Q: A leucine sits amid the strands that form this site, with a lysine beside it and a glutamate nearby. The protein is a fibronectin type-III domain-containing protein from Daejeonella, possibly just one domain, and its partner is an 86-residue minibinder.

Target: MKLKNFIIILFFIIGVGCQKGEKASPQPEKAILTFPIDNTICLEGNIISNTESSINFTWNSSNNTDAYEFSLKNLITGVSLIKLVNTTNIEVSLLRNTPYSWFVSSISTKNAFIAKSDTWKFYNSGPGSISYSPFPAEIIAPKKEESVQPISGNINLEWKGSDVDGDIINYDIYFGSSLIPPIFISKTTYTTLKDVPVKENITYYWKVITRDSKGNLSDSGLYQFVVK

Starting binder: MSEEEEIYELFKFFFEILKLRGKLKKKSKFEFITKKYILEFVYGEDGPYFRVKDKDGKKPKKVKPKYIKNEKYKKLLEEYKKLVKE

In silico complex, binder last:
């Protein structure tokens, strides 16, 4: 027992010594996005047709990075485009009059850490539009398909609205245990609802409708969570 | 460095990135977009292959695909398939 342990320890120490020759590679740093500007209307696309224009996405290079993963999401359909590049730009054809979000992730072949940039969003401009709908509200809590524990039989709902025109006036919250949740609060100007009563072992469904001063609406999409 | 050698080094780099993604599904496609080229890894119904598209500089969307059939690229694909189990 003791002699085998000493032999195993010595063999293990020799193995560790062989690994000391490797130099640790630094983590990639996150990129800083530059264009299209966050929370704006992008007017500078190359028009392809009435329905499409191409946008050249750009960012600053980041340290310790060998490639970037470009991620773009159509905020109406939820469909994502993902591309690997070794440049600091990519040109992509997009639908006009459509909101998108995007970010890049910095990747190194010498360090497994992946550094994600900030996420920016913008509207790709359309023909003859004089106003744009708010971005779909961002659901902060509870997150999609989360399992939550209430405090004294209650939970809080939290979301975030944004638009390019800066003219959001209120929100409608649909909430309930049905797949088609009923209106719960209408025309709230807050971005939180506190102390919402819930029952244990029930799945709840909810969504946020965002309204601007022009009467434009956006829909967060349906979210669900389970109360434990 | 020749064009062929340059493209091969880019595919070796692309292969290192693909290893970080783990297991690939059949009928998948990855693109690696560089200044001069668009490199594609395609896992088709008959197995994986690499494809390269040259950029013309003016209009990248007009790049025509080239299929890579060179033996050193085949060896690289075989190494990749061993790492990405079905």
């Amino acid at each position: 027992m003791k002699l085998k342990n000493f032999i195993i320890i010595l063999f293990f120490i020799i193995g560790v010594g062989c690994q000391k020759g490797e130099k640790a590679s630094p983590q990639p740093e996150k990129a800083i996005l530059t264009f299209p500007i966050d929370n704006t209307i992008c007017l500078e696309g190359n028009i392809i047709s009435n329905t499409e224009s191409s946008i050249n996405f750009t960012w600053n290079s980041s340290n310790n990075t060998d490639a970037y993963e470009f991620s773009l999401k159509n905020l109406i359909t939820g469909v994502s485009l993902i591309k690997l590049v070794n440049t600091t730009n990519i040109e992509v054809s997009l639908l006009r009059n459509t909101p998108y979000s995007w970010f890049v992730s910095s990747i190194s072949t010498k360090n497994a850490f992946i550094a994600k940039s900030d996420t920016w969003k913008f509207y790709n401009s359309g023909p003859g539009s004089i106003s744009y709908s708010p971005f779909p509200a961002e659901i902060i809590a509870p997150k999609k398909e989360e399992s939550v524990q209430p405090i004294s039989g209650n939970i809080n709902l939290e979301w975030k609205g944004s638009d390019v025109d800066g003219d959001i006036i209120n929100y409608d919250i649909y909430f309930g245990s049905s797949l088609i949740p009923p209106i719960f609060i209408s025309k709230t100007t807050y971005t939180t609802l506190k102390d919402v009563p819930v029952k244990e072992n029930i799945t709840y469904y909810w969504k946020v409708i965002t309204r601007d001063s022009k009467g434009n609406l956006s829909d967060s999409g349906l979210y669900q969570f389970v109360v434990k | 460095m020749s064009e062929e050698e340059e493209i091969y080094e880019l595919f070796k780099f692309f292969f290192e990135i693909l290893k970080l993604r783990g297991k690939l599904k059949k009928k998948s496609k990855f693109e690696f977009i560089t200044k001069k080229y668009i490199l594609e890894f395609v896992y088709g119904e008959d197995g994986p292959y690499f494809r390269v598209k040259d950029k013309d500089g003016k209009k990248p969307k007009k790049v025509k695909p080239k299929y890579i059939k060179n033996e050193k690229y085949k060896k690289l694909l075989e190494e990749y398939k061993k790492l990405v189990k079905e």

How do they meet?

A: The binder's first helix and first strand both lie against that leucine, target Leu84, and the strand pairs with the target's backbone. All structures and outcomes here are computed from models of the complex, not measured.

Q: The first round mutates binder leucine 20 to alanine, in the helix, and phenylalanine 32 to leucine, in the strand. What happens?

A: The pair outperforms the start in silico and becomes the running best. Position 20 only grazes the target with either residue. Leu32 keeps target Leu84 and Val85 but lets go of Asn86. The binder shifts, bringing its Ile17 against target Ala67. Neither mutation can be credited alone.

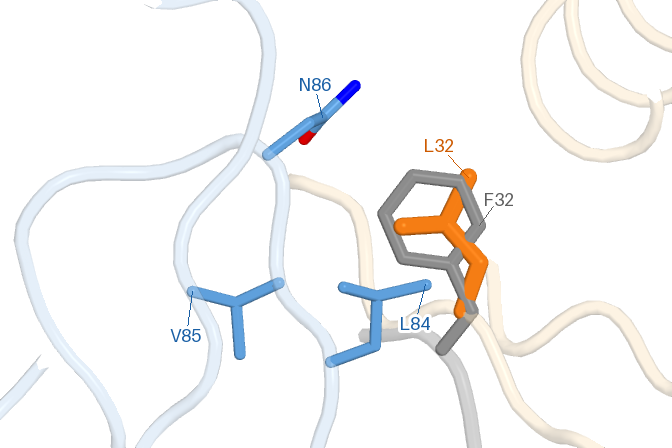
Phenylalanine 32 to leucine, with the old side chain gray, the new one orange, and target Leu84, Val85 and Asn86 blue. Here and below, any dashes link polar atoms that lie close in one sampled model; the discussion ignores those that don't recur across predictions.

Q: What about isoleucine 33 to aspartate, with lysine 35 to serine in the following loop?

A: They are predicted to be strongly deleterious, and no reliable complex emerges. Ile33 had packed against target Lys83, Val85 and Ile90 while its backbone hydrogen-bonded to Leu84 and Asn86. Aspartate, charged and a poor strand former, probably suits neither role.

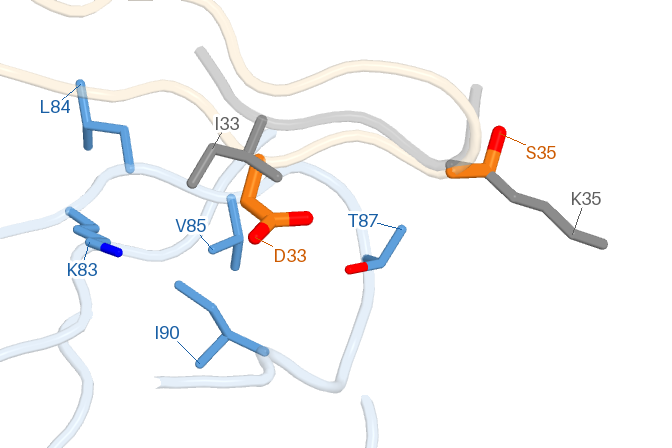
Isoleucine 33 to aspartate and lysine 35 to serine, near target Lys83, Val85, Thr87 and Ile90.

Q: And lysine 35 to histidine alone?

A: It underperforms the running best in silico. Both residues merely brush target Asn86 and Thr87, so the contacts don't explain the loss.

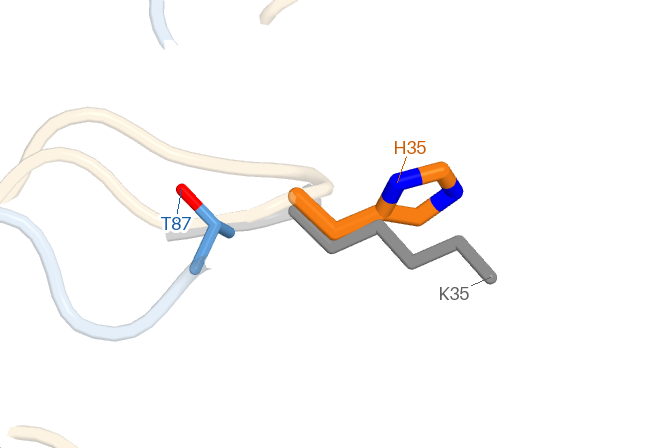
Lysine 35 to histidine, beside target Thr87.

Q: Next come glutamate 16 to serine, in the helix, and isoleucine 33 to serine.

A: These underperform badly in silico, leaving the binder's placement uncertain. Glu16 had rested on target Thr109. Serine, like aspartate, lacks the branched hydrocarbon that Ile33 lays on target Val85 and Ile90, a plausible shared cause.

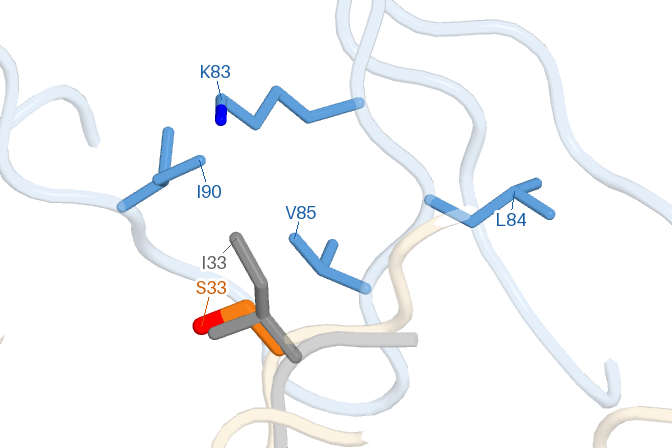
Isoleucine 33 to serine, near target Lys83, Leu84, Val85 and Ile90.

Q: How about leucine 32 to valine with lysine 35 to leucine?

A: The prediction is sharply deleterious, without a dependable binding arrangement. Valine may be too short to cover target Leu84 and Val85 as Leu32 does, though replacing Lys35 could also contribute.

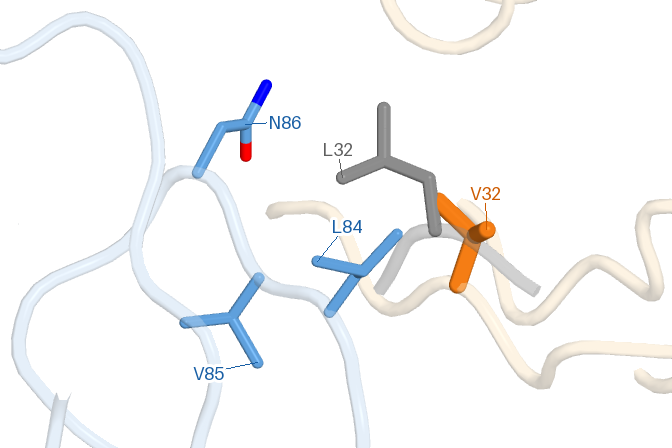
Leucine 32 to valine, facing target Leu84, Val85 and Asn86.

Q: Suppose glutamate 31 goes to methionine, in the strand, and lysine 35 to glutamate.

A: That combination underperforms in silico. Glu31 had formed a salt bridge with target Lys83, which uncharged methionine only skims. Glu35 stays at the fringe, and binder Phe13 gains packing on target Asn86, apparently too little to compensate.

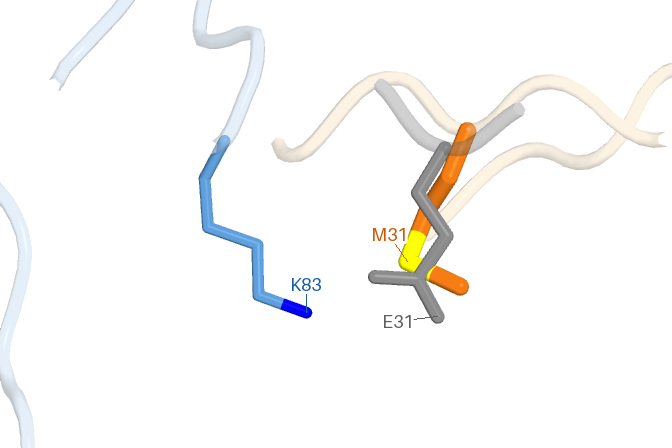
Glutamate 31 to methionine, beside target Lys83.

Q: What of isoleucine 17 to histidine, in the helix, with lysine 35 to threonine?

A: They are predicted to be very deleterious, and the model cannot place the binder with confidence. Ile17 had nestled among target Ala67, Leu84, Ile107 and Thr109. A polar ring probably fits this largely hydrophobic patch poorly, although the mutations aren't separated.

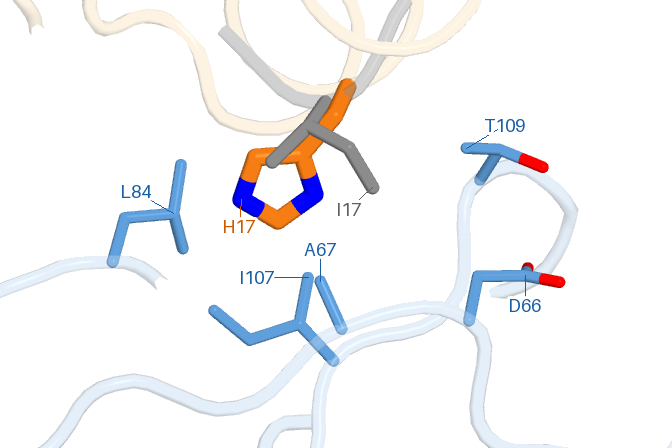
Isoleucine 17 to histidine, laid onto the earlier pose, near target Ala67, Leu84, Ile107 and Thr109.

Q: Now two helix mutations, leucine 10 to tyrosine and alanine 20 to leucine.

A: In silico they underperform by a wide margin. Tyr10 hardly reaches target Asn86, just like Leu10. The restored Leu20 packs against target Ala112, while binder Ile17 loses target Ala67. Bulk at 20 may displace the helix, but tyrosine could share the blame.

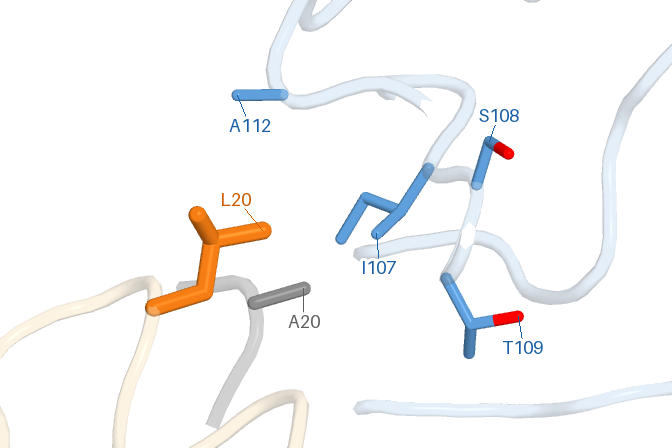
Alanine 20 to leucine, near target Ile107, Ser108, Thr109 and Ala112.

Q: And lysine 23 to glutamine, in a loop, with leucine 32 to tyrosine?

A: The pair is predicted to be heavily deleterious, with no trustworthy complex. Lys23 had been in faint contact with target Glu69, and glutamine removes its complementary charge. Tyrosine may also bring a hydroxyl that is hard to accommodate near target Leu84 and Val85.

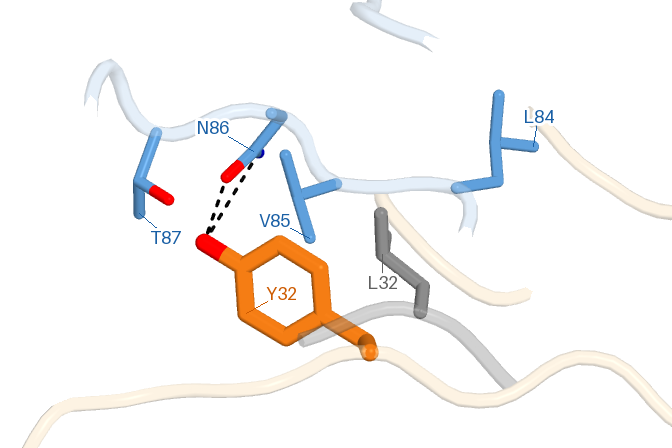
Leucine 32 to tyrosine, near target Leu84, Val85, Asn86 and Thr87.

Q: What does serine 28 to glycine do, in the strand?

A: It is predicted to be beneficial and joins the running best. Neither residue touches the target consistently, but binder Phe13 now packs against target Asn86. Glycine's flexibility may let the binder settle differently; any such effect is indirect.

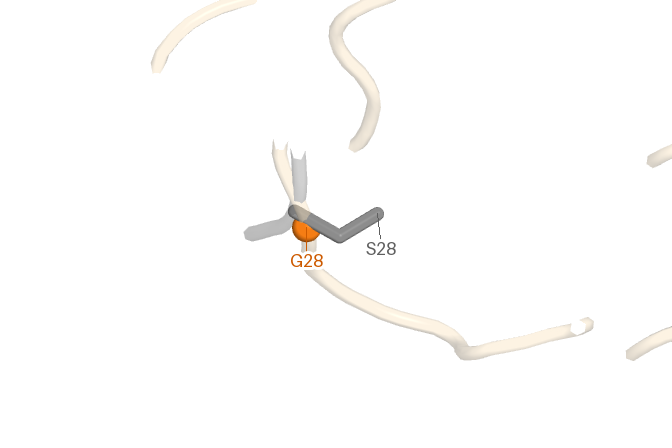
Serine 28 to glycine, with no target residue close enough to draw.

Q: Then phenylalanine 13 to proline, in the helix, and lysine 29 to aspartate, in the strand?

A: Together they underperform the new running best in silico. Phe13 had lain against target Asp66 and Asn86, whereas proline makes no lasting contact and tends to disrupt helices. Position 29 stays clear of the target either way.

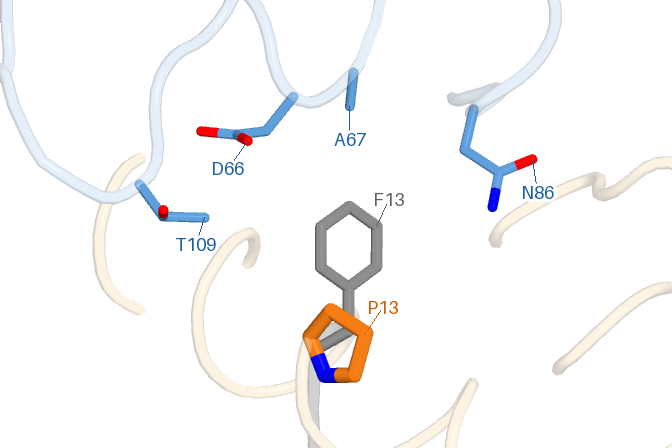
Phenylalanine 13 to proline, near target Asp66, Ala67, Asn86 and Thr109.

Q: How do arginine 21 to phenylalanine, in the helix, and glutamate 31 to isoleucine fare?

A: They underperform severely in silico, and no convincing pose is found. Arg21 had bridged to target Glu69 and packed against Ile107, while Glu31 paired with target Lys83. Hydrophobic replacements can form neither salt bridge, which likely explains the result.

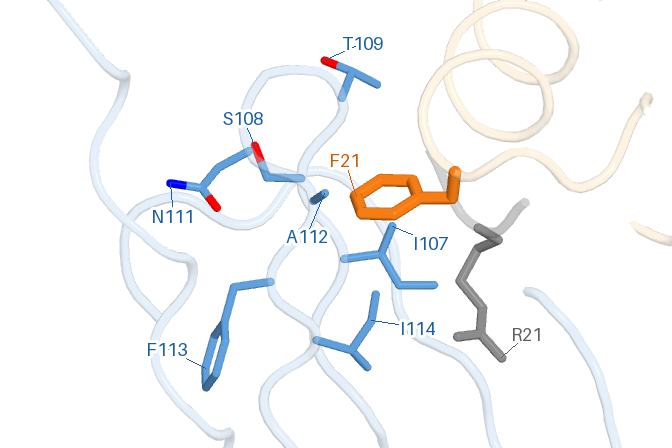
Arginine 21 to phenylalanine, laid onto the earlier pose, near target Ile107, Thr109 and Ile114.

Q: What about phenylalanine 13 to tryptophan with arginine 21 to lysine?

A: These are predicted to be strongly deleterious. Trp13 keeps target Asp66 but loses Asn86. Lys21 still packs against target Ile107, yet the bridge to Glu69 disappears. Positive charge alone seems insufficient there; arginine's reach and broad hydrogen-bonding tip may matter, though tryptophan's share is unknown.

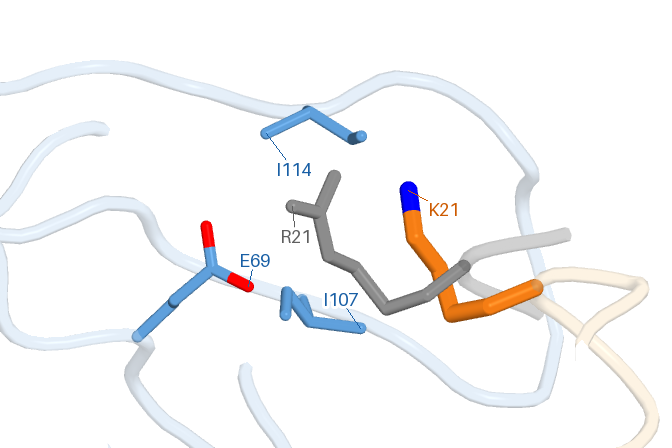
Arginine 21 to lysine, near target Glu69, Ile107 and Ile114.

Q: And glutamate 31 to asparagine by itself?

A: The mutation is predicted to be deleterious. Shorter and neutral, asparagine gives up the bridge to target Lys83 and only grazes Leu84, which binder Phe14 also stops packing against. This single change is the clearest support for an acid at 31.

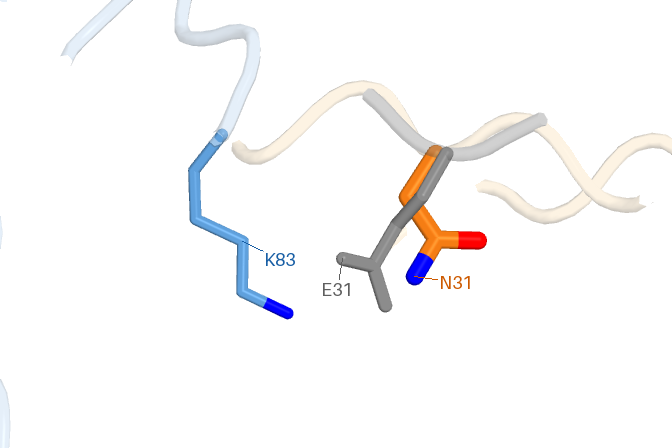
Glutamate 31 to asparagine, beside target Lys83.

Q: Next are leucine 10 to isoleucine and phenylalanine 14 to valine, both in the helix.

A: The design underperforms greatly in silico. Binder Leu10 had lightly touched target Asn86, and Phe14 had covered target Leu84; neither replacement holds a steady contact. Valine probably cannot span the gap, and both new residues branch close to the backbone, which helices tend to disfavor.

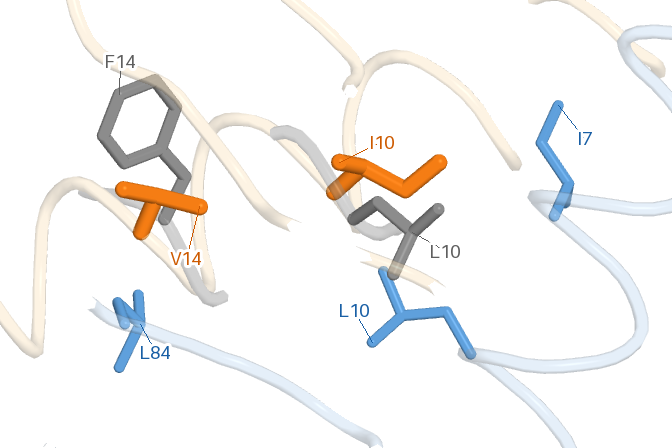
Phenylalanine 14 to valine and leucine 10 to isoleucine, with the old binder laid onto the new pose, near target Ile7, Leu10 and Leu84.

Q: What follows from alanine 20 to glutamate with leucine 32 to tryptophan?

A: A strongly deleterious prediction, with the binder's position unresolved. Ala20 had been packing against target Thr109, where a long, charged side chain may not fit. Tryptophan may likewise be too large for Leu32's place on target Leu84 and Val85.

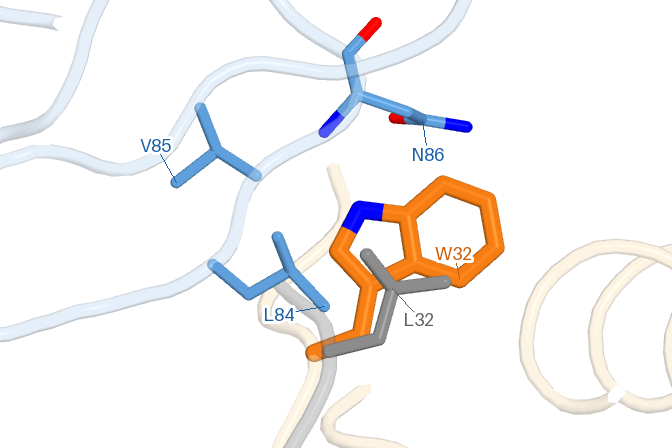
Leucine 32 to tryptophan, laid onto the earlier pose, near target Leu84, Val85 and Asn86.

Q: And phenylalanine 13 to isoleucine with leucine 32 to phenylalanine?

A: This pair outperforms the running best in silico and replaces it. Ile13 trades target Asp66 and Asn86 for Thr109. The restored Phe32 keeps target Leu84 and Val85 and adds Ala67 and Asn86. A smaller residue at 13 may leave room for the ring at 32, so the two could work together.

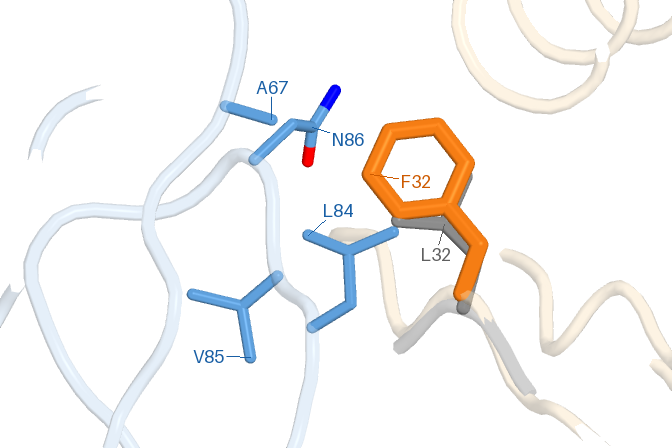
Leucine 32 to phenylalanine, against target Ala67, Leu84, Val85 and Asn86.

Q: Which design is best overall?

A: That one, which far outperforms the start in silico and has a confidently modelled interface. It differs from the start by phenylalanine 13 to isoleucine, leucine 20 to alanine and serine 28 to glycine.

Final binder: MSEEEEIYELFKIFFEILKARGKLKKKGKFEFITKKYILEFVYGEDGPYFRVKDKDGKKPKKVKPKYIKNEKYKKLLEEYKKLVKE

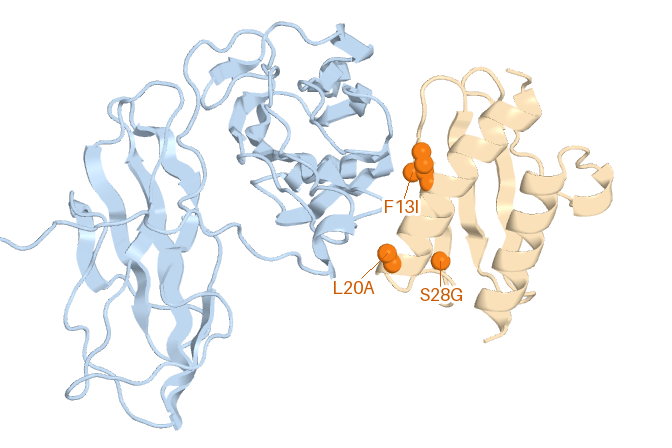
The final complex, with the target pale blue, the binder pale orange, and side chains that differ from the start as orange spheres.

Q: So what does this target want from a binder?

A: The predictions favor hydrophobic cover for target Leu84, supplied by binder Phe14, Ile17 and Phe32, with leucine also workable at 32. They favor a branched, nonpolar Ile33 on a strand that hydrogen-bonds to the backbone of target Leu84 and Asn86. Binder Thr34 adds packing on target Asn86, and Ile13 and Glu16 on target Thr109. Two salt bridges flank this core: binder Arg21 to target Glu69, and binder Glu31 to target Lys83.

Elsewhere in the binder, the predictions prefer alanine at 20, glycine at 28 and lysine at 35. They disfavor polar residues at 17 or 33, a shortened side chain at 14, proline or tryptophan at 13, valine, tyrosine or tryptophan at 32, and loss of either salt bridge. Most of those warnings come from paired mutations, so each is an inference.